# Single and combined mutations in a minibinder against Glutamine-scyllo-inositol transaminase

The target is Glutamine-scyllo-inositol transaminase, a bacterial protein, possibly shown here as one domain.

Target sequence: MATIQKFEDLICWQKARELANFIFDLTDKPSFKDRGLKNQIRRAAVSPMSNIAEGFDRATRGEFVDALFIAKGEVGEVRSQLYLAYDRKYIDISTFRDGLNL

Starting binder sequence: MKKFSDEEVRRLIKERVEKILAERGVKDEVADKYLDQLVKVFNYGLASGLIIFTAQALDIADEYNVENPEDIANEIAKLVEKKKNQ

Computed backbone of the complex, before any changes:
Amino acid sequence: MATIQKFEDLICWQKARELANFIFDLTDKPSFKDRGLKNQIRRAAVSPMSNIAEGFDRATRGEFVDALFIAKGEVGEVRSQLYLAYDRKYIDISTFRDGLNL
Amino acid sequence: MKKFSDEEVRRLIKERVEKILAERGVKDEVADKYLDQLVKVFNYGLASGLIIFTAQALDIADEYNVENPEDIANEIAKLVEKKKNQ
């Protein structure tokens, strides 16, 4: 592929999408009992893929880079919340480990 | 944390992008300097993730007059993902 013309071709977007689906799967389990944390981690997990896609369509590379920094912060928020989900036993160690490796 | 020497990382990156750079007319001297910068970005990507890696790879491309840096960033992102999963 000679030129990246759409955000779906970006590996970082594909990984962000994978993270979002992973978080929705783990928060759909009955063991994930806290609705407040569920809602917060889902919002944080969707935002990186949205910001990458929106930034890619911006007029300048600088605007895209800025959007990537915002998305990175949102991934950090998801990582932080995975620790709490594990500490509260909403997810098991294997799910926690998988989430940190995404 | 996995640890790779800069020399091994450079070799792996070169394997993925040297043909692309040659096809785009990038001279060996410029290609070598660009590869050195990509090694630094790769190591940062292992530590900090693909989003920051992609941002940095795009930023350095202007200095080296490299066309379509998104393609090169994606090739290296594939390498970062492969090494993170080992």

Every structure and every outcome below is a prediction model's view of the interface, not a laboratory result.

## N74T

The first variant changes N to T at position 74, in the binder's helix 4. In the parent, meaning the best design so far, N74 packs against I4, L10 and I11 of the target, and its side chain hydrogen-bonds to the backbone of target D9 and I11. The variant is a poorer predicted binder, so the parent stays. The model does not settle on a placement for T74, so its new contacts cannot be read. A likely reason is that T lacks the side-chain amide of N.

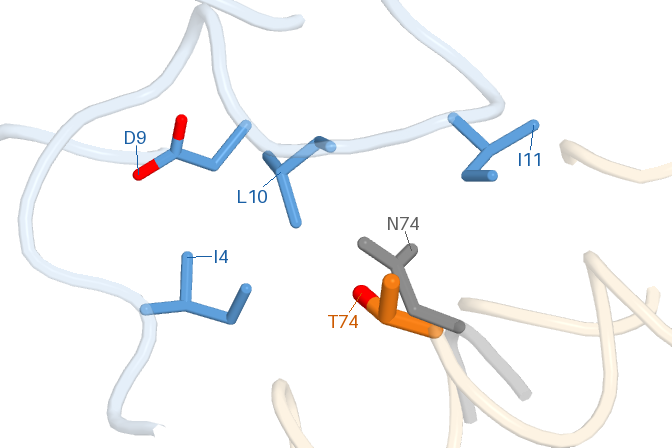
Close-up of N74T with target residues I4, D9, L10 and I11; the old side chain is gray, the new one orange and the target's residues blue. Dashes in these pictures mark polar contacts in a single prediction; a bond that most other predictions lack is treated as absent in the text.

## D62N, N68S, D71F and A77N

Four mutations arrive together. D to N at position 62, in helix 3, removes the acid that forms a salt bridge with target R61. N to S at position 68 falls in a loop with no steady target contact. In helix 4, D to F at position 71 replaces a residue that packs on target T3 and hydrogen-bonds to the backbone of I4, and A to N at position 77 enlarges a small residue resting on target I11. Computed binding goes down, and the parent is kept. None of the four new side chains is placed reliably. Losing the charge at position 62 may contribute, but the mutations cannot be separated here.

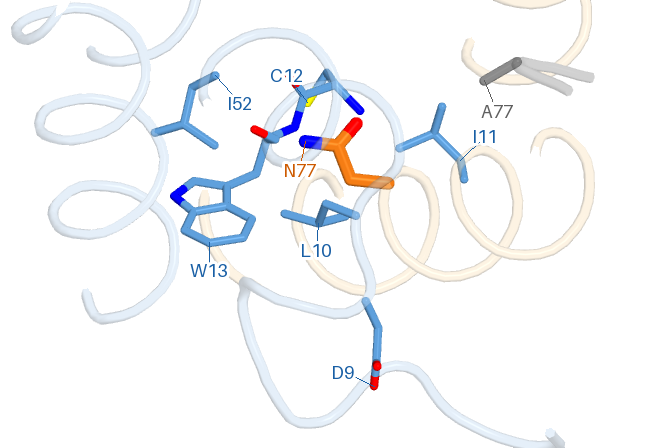
Close-up of A77N, with the variant laid onto the earlier design's pose, and target residues D9, L10, I11, C12, W13 and I52.

## P69E

At position 69, near the start of helix 4, P changes to E. The parent's P69 packs on target R61. An acid beside an arginine might look promising, yet the predicted effect is negative and the parent remains. E69 has no dependable modelled position, so there is no sign that it pairs with R61, and the contacts do not explain the result further.

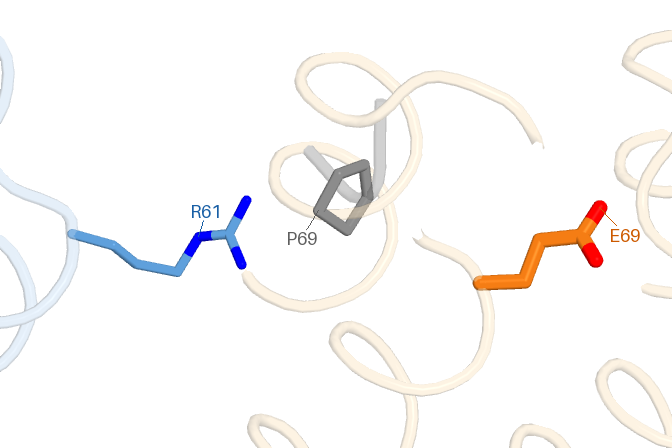
Close-up of P69E, with the variant laid onto the earlier design's pose, and target residue R61.

## I52N

The mutation is I to N at position 52, in helix 3, where the parent's I52 packs on F69 and K72 of the target. The variant is a better predicted binder and becomes the new parent. N52 keeps its contact with K72 but gives up the one with F69. A polar side chain probably suits the neighborhood of a charged lysine better than a greasy one does.

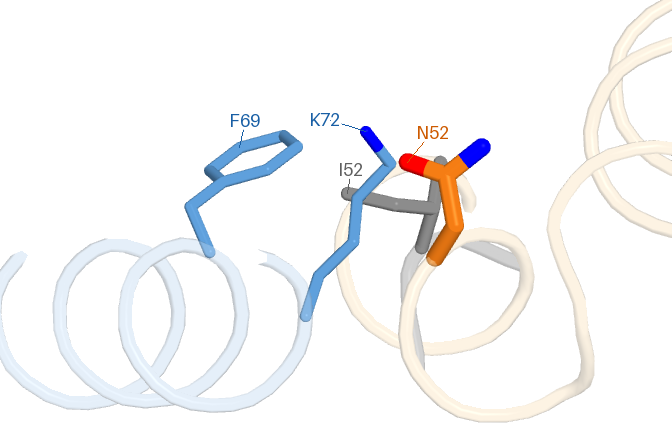
Close-up of I52N with target residues F69 and K72.

## A55Q, P69E, E70L and N74F

This variant combines A to Q at position 55, P to E at 69, E to L at 70 and N to F at 74. In the parent, A55 of helix 3 packs on target L68 and F69. The other three sit in helix 4: P69 lies against target R61, E70 against I4, and N74 makes the packing and hydrogen bonds described earlier. Computed binding goes down sharply, and the parent is unchanged. The model commits to no position for any of the replacements. F at position 74 cannot make the hydrogen bonds of N, which may be part of the cause, though the set does not show how much each mutation matters.

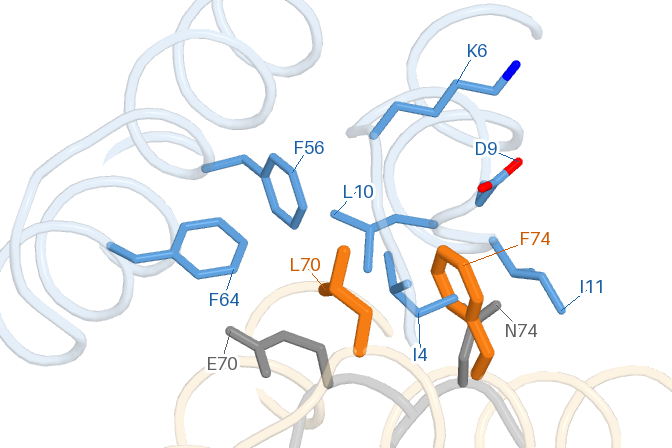
Close-up of N74F and E70L, with the variant laid onto the earlier design's pose, and target residues I4, K6, D9, L10, I11, F56 and F64.

## N74V

Position 74 is now changed alone, from N to V. The parent's N74 both packs on target I4, L10 and I11 and hydrogen-bonds to the backbone of D9 and I11. The variant is a poorer predicted binder and is not carried forward. V74 still packs on the same three residues, but the hydrogen bonds are gone. Their loss is the likely reason, since V has no polar group to replace them.

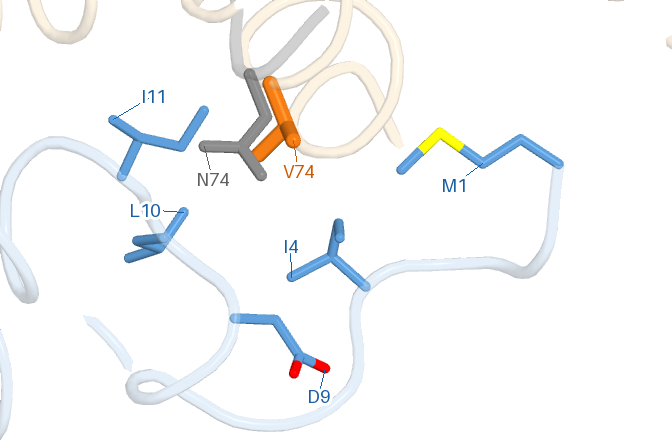
Close-up of N74V with target residues M1, I4, D9, L10 and I11.

## T54I

T to I at position 54 alters a helix 3 residue that packs on target C12 and L68. The predicted effect is negative, and the parent stays in place. I54 holds on to C12 but loses L68, despite being larger and greasier. Elsewhere, the binder's N74 loses its packing on I11, while L58 gains a contact with V65. The added bulk may shift how the helices sit, though this is only an inference.

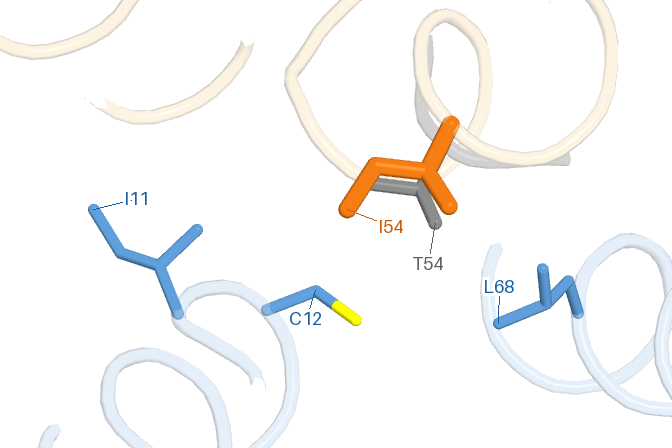
Close-up of T54I with target residues I11, C12 and L68.

## A55V

Here A becomes V at position 55, a helix 3 site where the parent's small side chain packs on target L68 and F69. Computed binding goes down, so the parent is retained. V55 is not modelled with confidence. The likeliest explanation is size: the space beside L68 and F69 may have little room for a branched side chain.

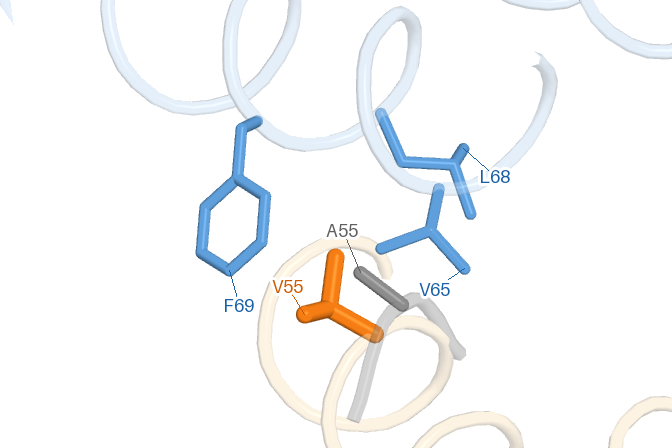
Close-up of A55V with target residues V65, L68 and F69.

## I20L, S48E, T54Q and E81Q

Four mutations are made at once. I to L at position 20 lies in helix 1, away from any steady target contact. S to E at 48, in helix 3, replaces a residue that only grazes target K72. T to Q at 54 alters the side chain packed on target C12 and L68, and E to Q at 81, in helix 4, removes an acid that packs on and forms a salt bridge with target K15.

The variant is a much better predicted binder and becomes the parent. E48 now packs on K72 and V75 and forms salt bridges with K72 and R79, Q54 keeps both of its predecessor's contacts, and Q81 hydrogen-bonds to K15. The binder's L46 also packs on K15 and forms backbone-to-backbone hydrogen bonds with target N101 and L102. An acid facing two basic residues is a plausible contributor, but this variant alone cannot assign the credit.

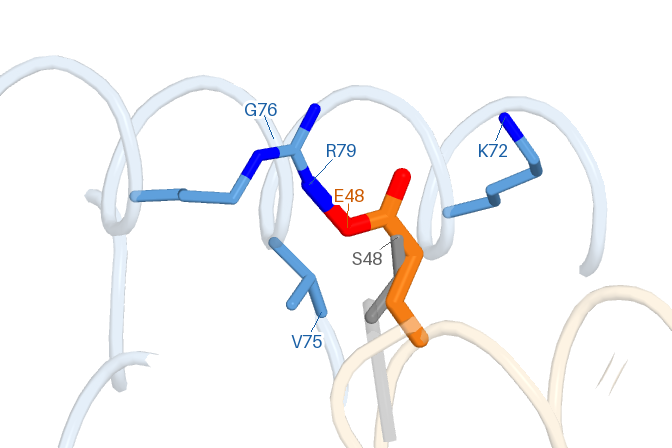
Close-up of S48E, with the old binder laid onto the new pose, and target residues K72, V75, G76 and R79.

## N68K

N to K at position 68 returns to the loop between helices 3 and 4, where the parent's N68 has no steady target contact. This variant is a much poorer predicted binder, and the parent holds. K68 makes only faint contact with target T3 and I4, while L46, at the far end of helix 3, loses its packing on K15 and its backbone hydrogen bonds with N101 and L102. Those losses fit the drop, but the contacts do not show why a change in this loop brings them about.

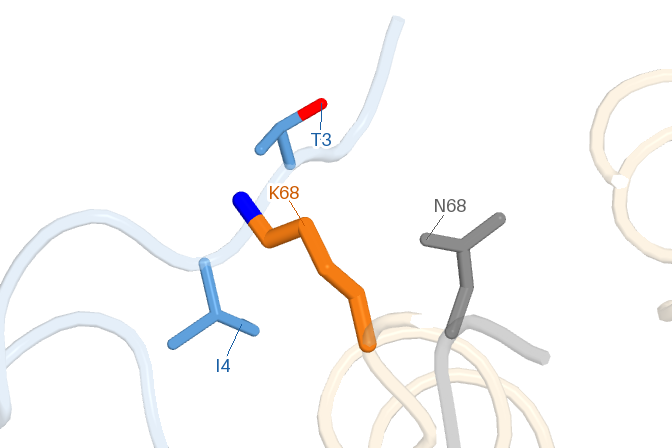
Close-up of N68K with target residues T3 and I4.

## G45Y, I51W, A55Y and K78I

Three of these four mutations introduce large aromatic rings. G to Y at position 45 is in the loop before helix 3, lightly touching target L100, N101 and L102. In helix 3, I to W at 51 replaces a side chain packed on target I52, L68, A71 and K72, and A to Y at 55 replaces the small one against L68 and F69. K to I at 78, in helix 4, changes a residue that packs on target I11. The predicted effect is strongly negative, leaving the parent as it is. No new side chain has a trustworthy placement. Crowding by the aromatic rings is a reasonable suspicion, though no single mutation can be blamed.

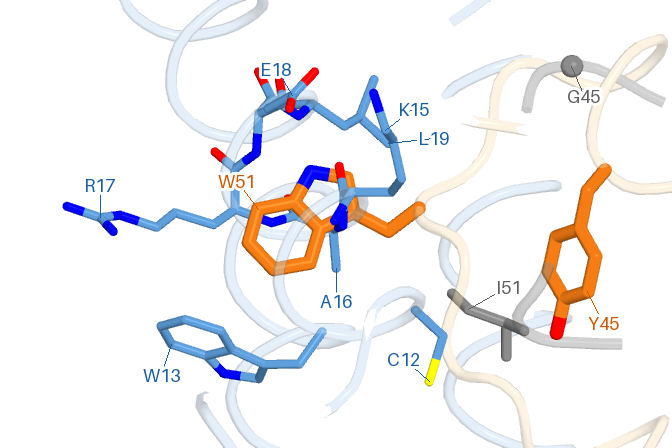
Close-up of I51W and G45Y, with the variant laid onto the earlier design's pose, and target residues C12, W13, K15, A16, R17, E18 and L19.

## Q54T

This variant changes Q back to T at position 54 and leaves the parent's other mutations in place. Q54 packs on target C12 and L68. Computed binding goes down by a wide margin, and Q54 stays. T54 touches the same two residues, so the local contacts do not account for the change. What disappears is L46's packing on K15 and its backbone hydrogen bonds with N101 and L102. The longer Q seems to favor the pose that includes them.

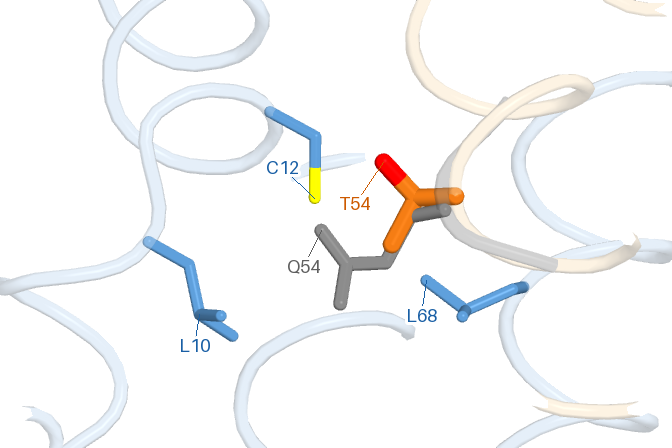
Close-up of Q54T with target residues L10, C12 and L68.

## N52E

Position 52 changes again, from N to E. The parent's N52 packs on target K72. The result is a better predicted binder, and E52 enters the parent. It still packs on K72 and now adds a salt bridge with it. Opposite charge is the likely reason.

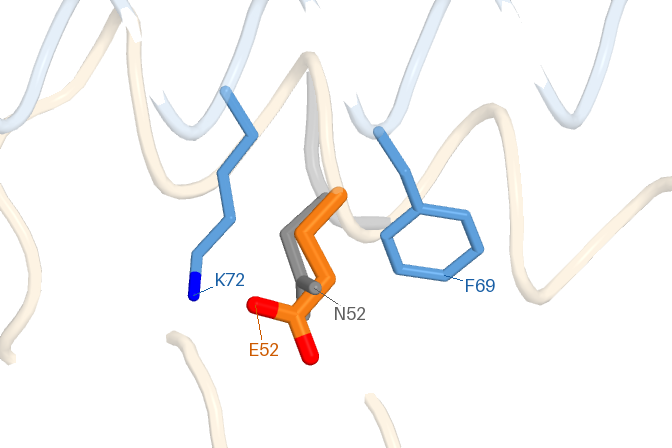
Close-up of N52E with target residues F69 and K72.

## L46F, E52F, Q54R and A77D

Three of these mutations are in helix 3. L to F at position 46 alters the residue that packs on target K15 and pairs through its backbone with N101 and L102; E to F at 52 removes the salt bridge with K72; Q to R at 54 replaces a side chain packed on C12. The fourth, A to D at 77, is in helix 4 against target I11. Together they give a much poorer predicted binder, and the parent stands. The model finds no reliable position for any of them. Loss of the acid beside K72 probably hurts, but its share is unknown.

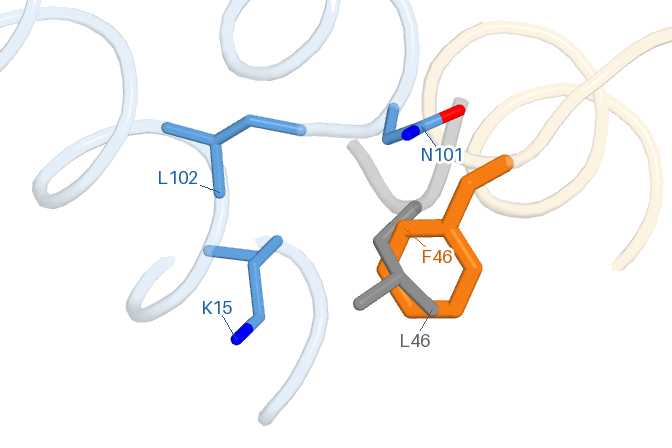
Close-up of L46F, with the variant laid onto the earlier design's pose, and target residues K15, N101 and L102.

## Q54F, L58H, A77Q and K78R

Q to F at position 54 replaces the side chain on target C12, and L to H at 58 replaces a helix 3 leucine packed on R61, F64 and V65. In helix 4, A to Q at 77 and K to R at 78 both alter residues that pack on target I11. The predicted effect is strongly negative, and the parent is kept. None of the new side chains can be placed with confidence. H is more polar than L and may suit F64 and V65 less well, but the four effects remain entangled.

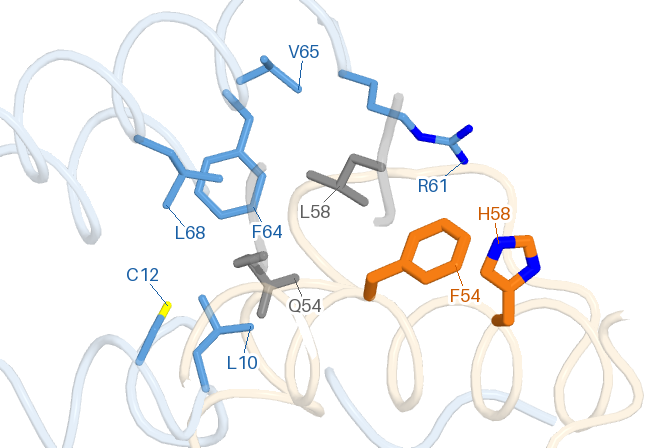
Close-up of L58H and Q54F, with the variant laid onto the earlier design's pose, and target residues L10, C12, R61, F64, V65 and L68.

## L50Y, E52R, A61D and A77L

L to Y at position 50 enlarges a helix 3 residue in slight contact with target I11 and C12. E to R at 52 reverses the charge that pairs with K72, A to D at 61 changes a helix 3 site without steady target contact, and A to L at 77 adds bulk against I11. Computed binding falls steeply, so the parent is again retained. The replacements have no settled positions in the model. Placing R near K72 likely creates repulsion, although the other mutations may matter as much.

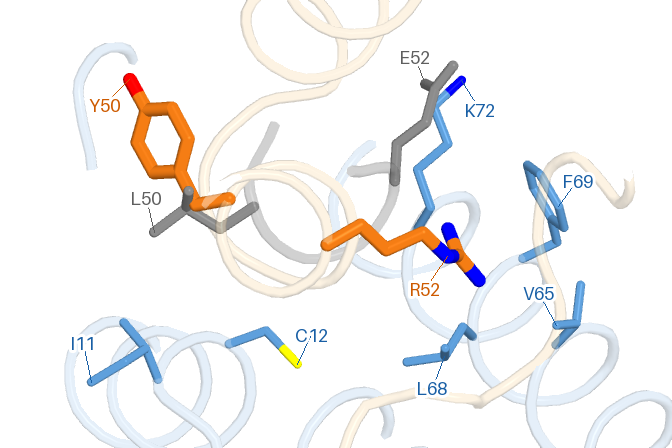
Close-up of L50Y and E52R, with the variant laid onto the earlier design's pose, and target residues I11, C12, V65, L68, F69 and K72.

## Q54M

Finally, Q changes to M at position 54, where the parent's side chain packs on target C12. The variant is a much poorer predicted binder and is set aside. M54 actually gains a contact with L68, but L46 again loses K15, N101 and L102. M is similar in length to Q but lacks its polar end, which suggests that length alone is not enough here.

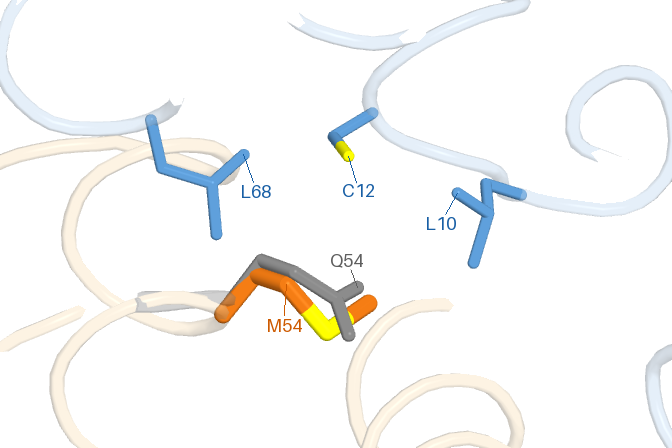
Close-up of Q54M with target residues L10, C12 and L68.

## The final design

The best design is the parent that emerges from N52E. It differs from the starting binder by I20L, S48E, I52E, T54Q and E81Q, and is a much better predicted binder than that start.

Final binder sequence: MKKFSDEEVRRLIKERVEKLLAERGVKDEVADKYLDQLVKVFNYGLAEGLIEFQAQALDIADEYNVENPEDIANEIAKLVQKKKNQ

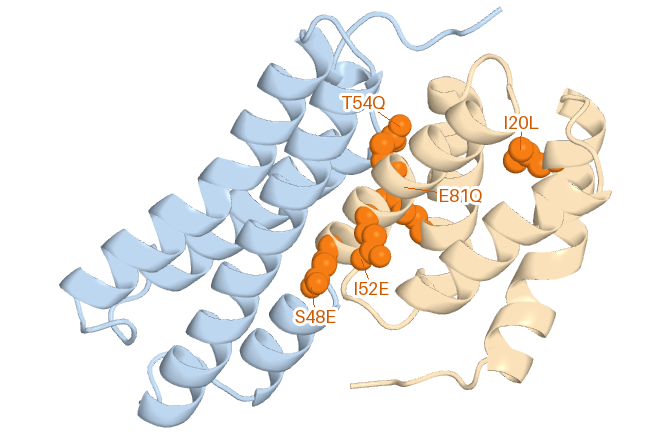
The whole final complex, with the target pale blue, the binder pale orange and the side chains that differ from the start shown as orange spheres.

## What this target wants from a binder

The predicted interface rests on the binder's helices 3 and 4. Along helix 3, the predictions favor acids facing the target's basic residues. The clearest case is position 52, where I to N and then N to E each help alone, and E pairs with K72. E48, near K72 and R79, fits the same pattern, but it arrives with other mutations.

Position 54 favors Q: T and M are each much worse when tested alone in the later parent. Position 55 favors a small A beside L68 and F69; V is worse alone, and the larger Q and Y appear only in losing combinations. L46 matters through its backbone contacts with N101 and L102, which vanish in several of the much poorer variants.

In helix 4, position 74 needs N, whose side chain both packs and hydrogen-bonds to the target's backbone. T and V each fail to match it in the predictions. P69 is also preferred over E, and N68 over K in the preceding loop, for reasons the contacts leave unclear. A77, against I11, is changed only within losing groups, so a preference for a small residue there is tentative.

The predictions therefore advise against greasy or basic side chains near K72, extra bulk at position 55, and the loss of N74's hydrogen bonds. Whether the final design binds in reality remains unknown.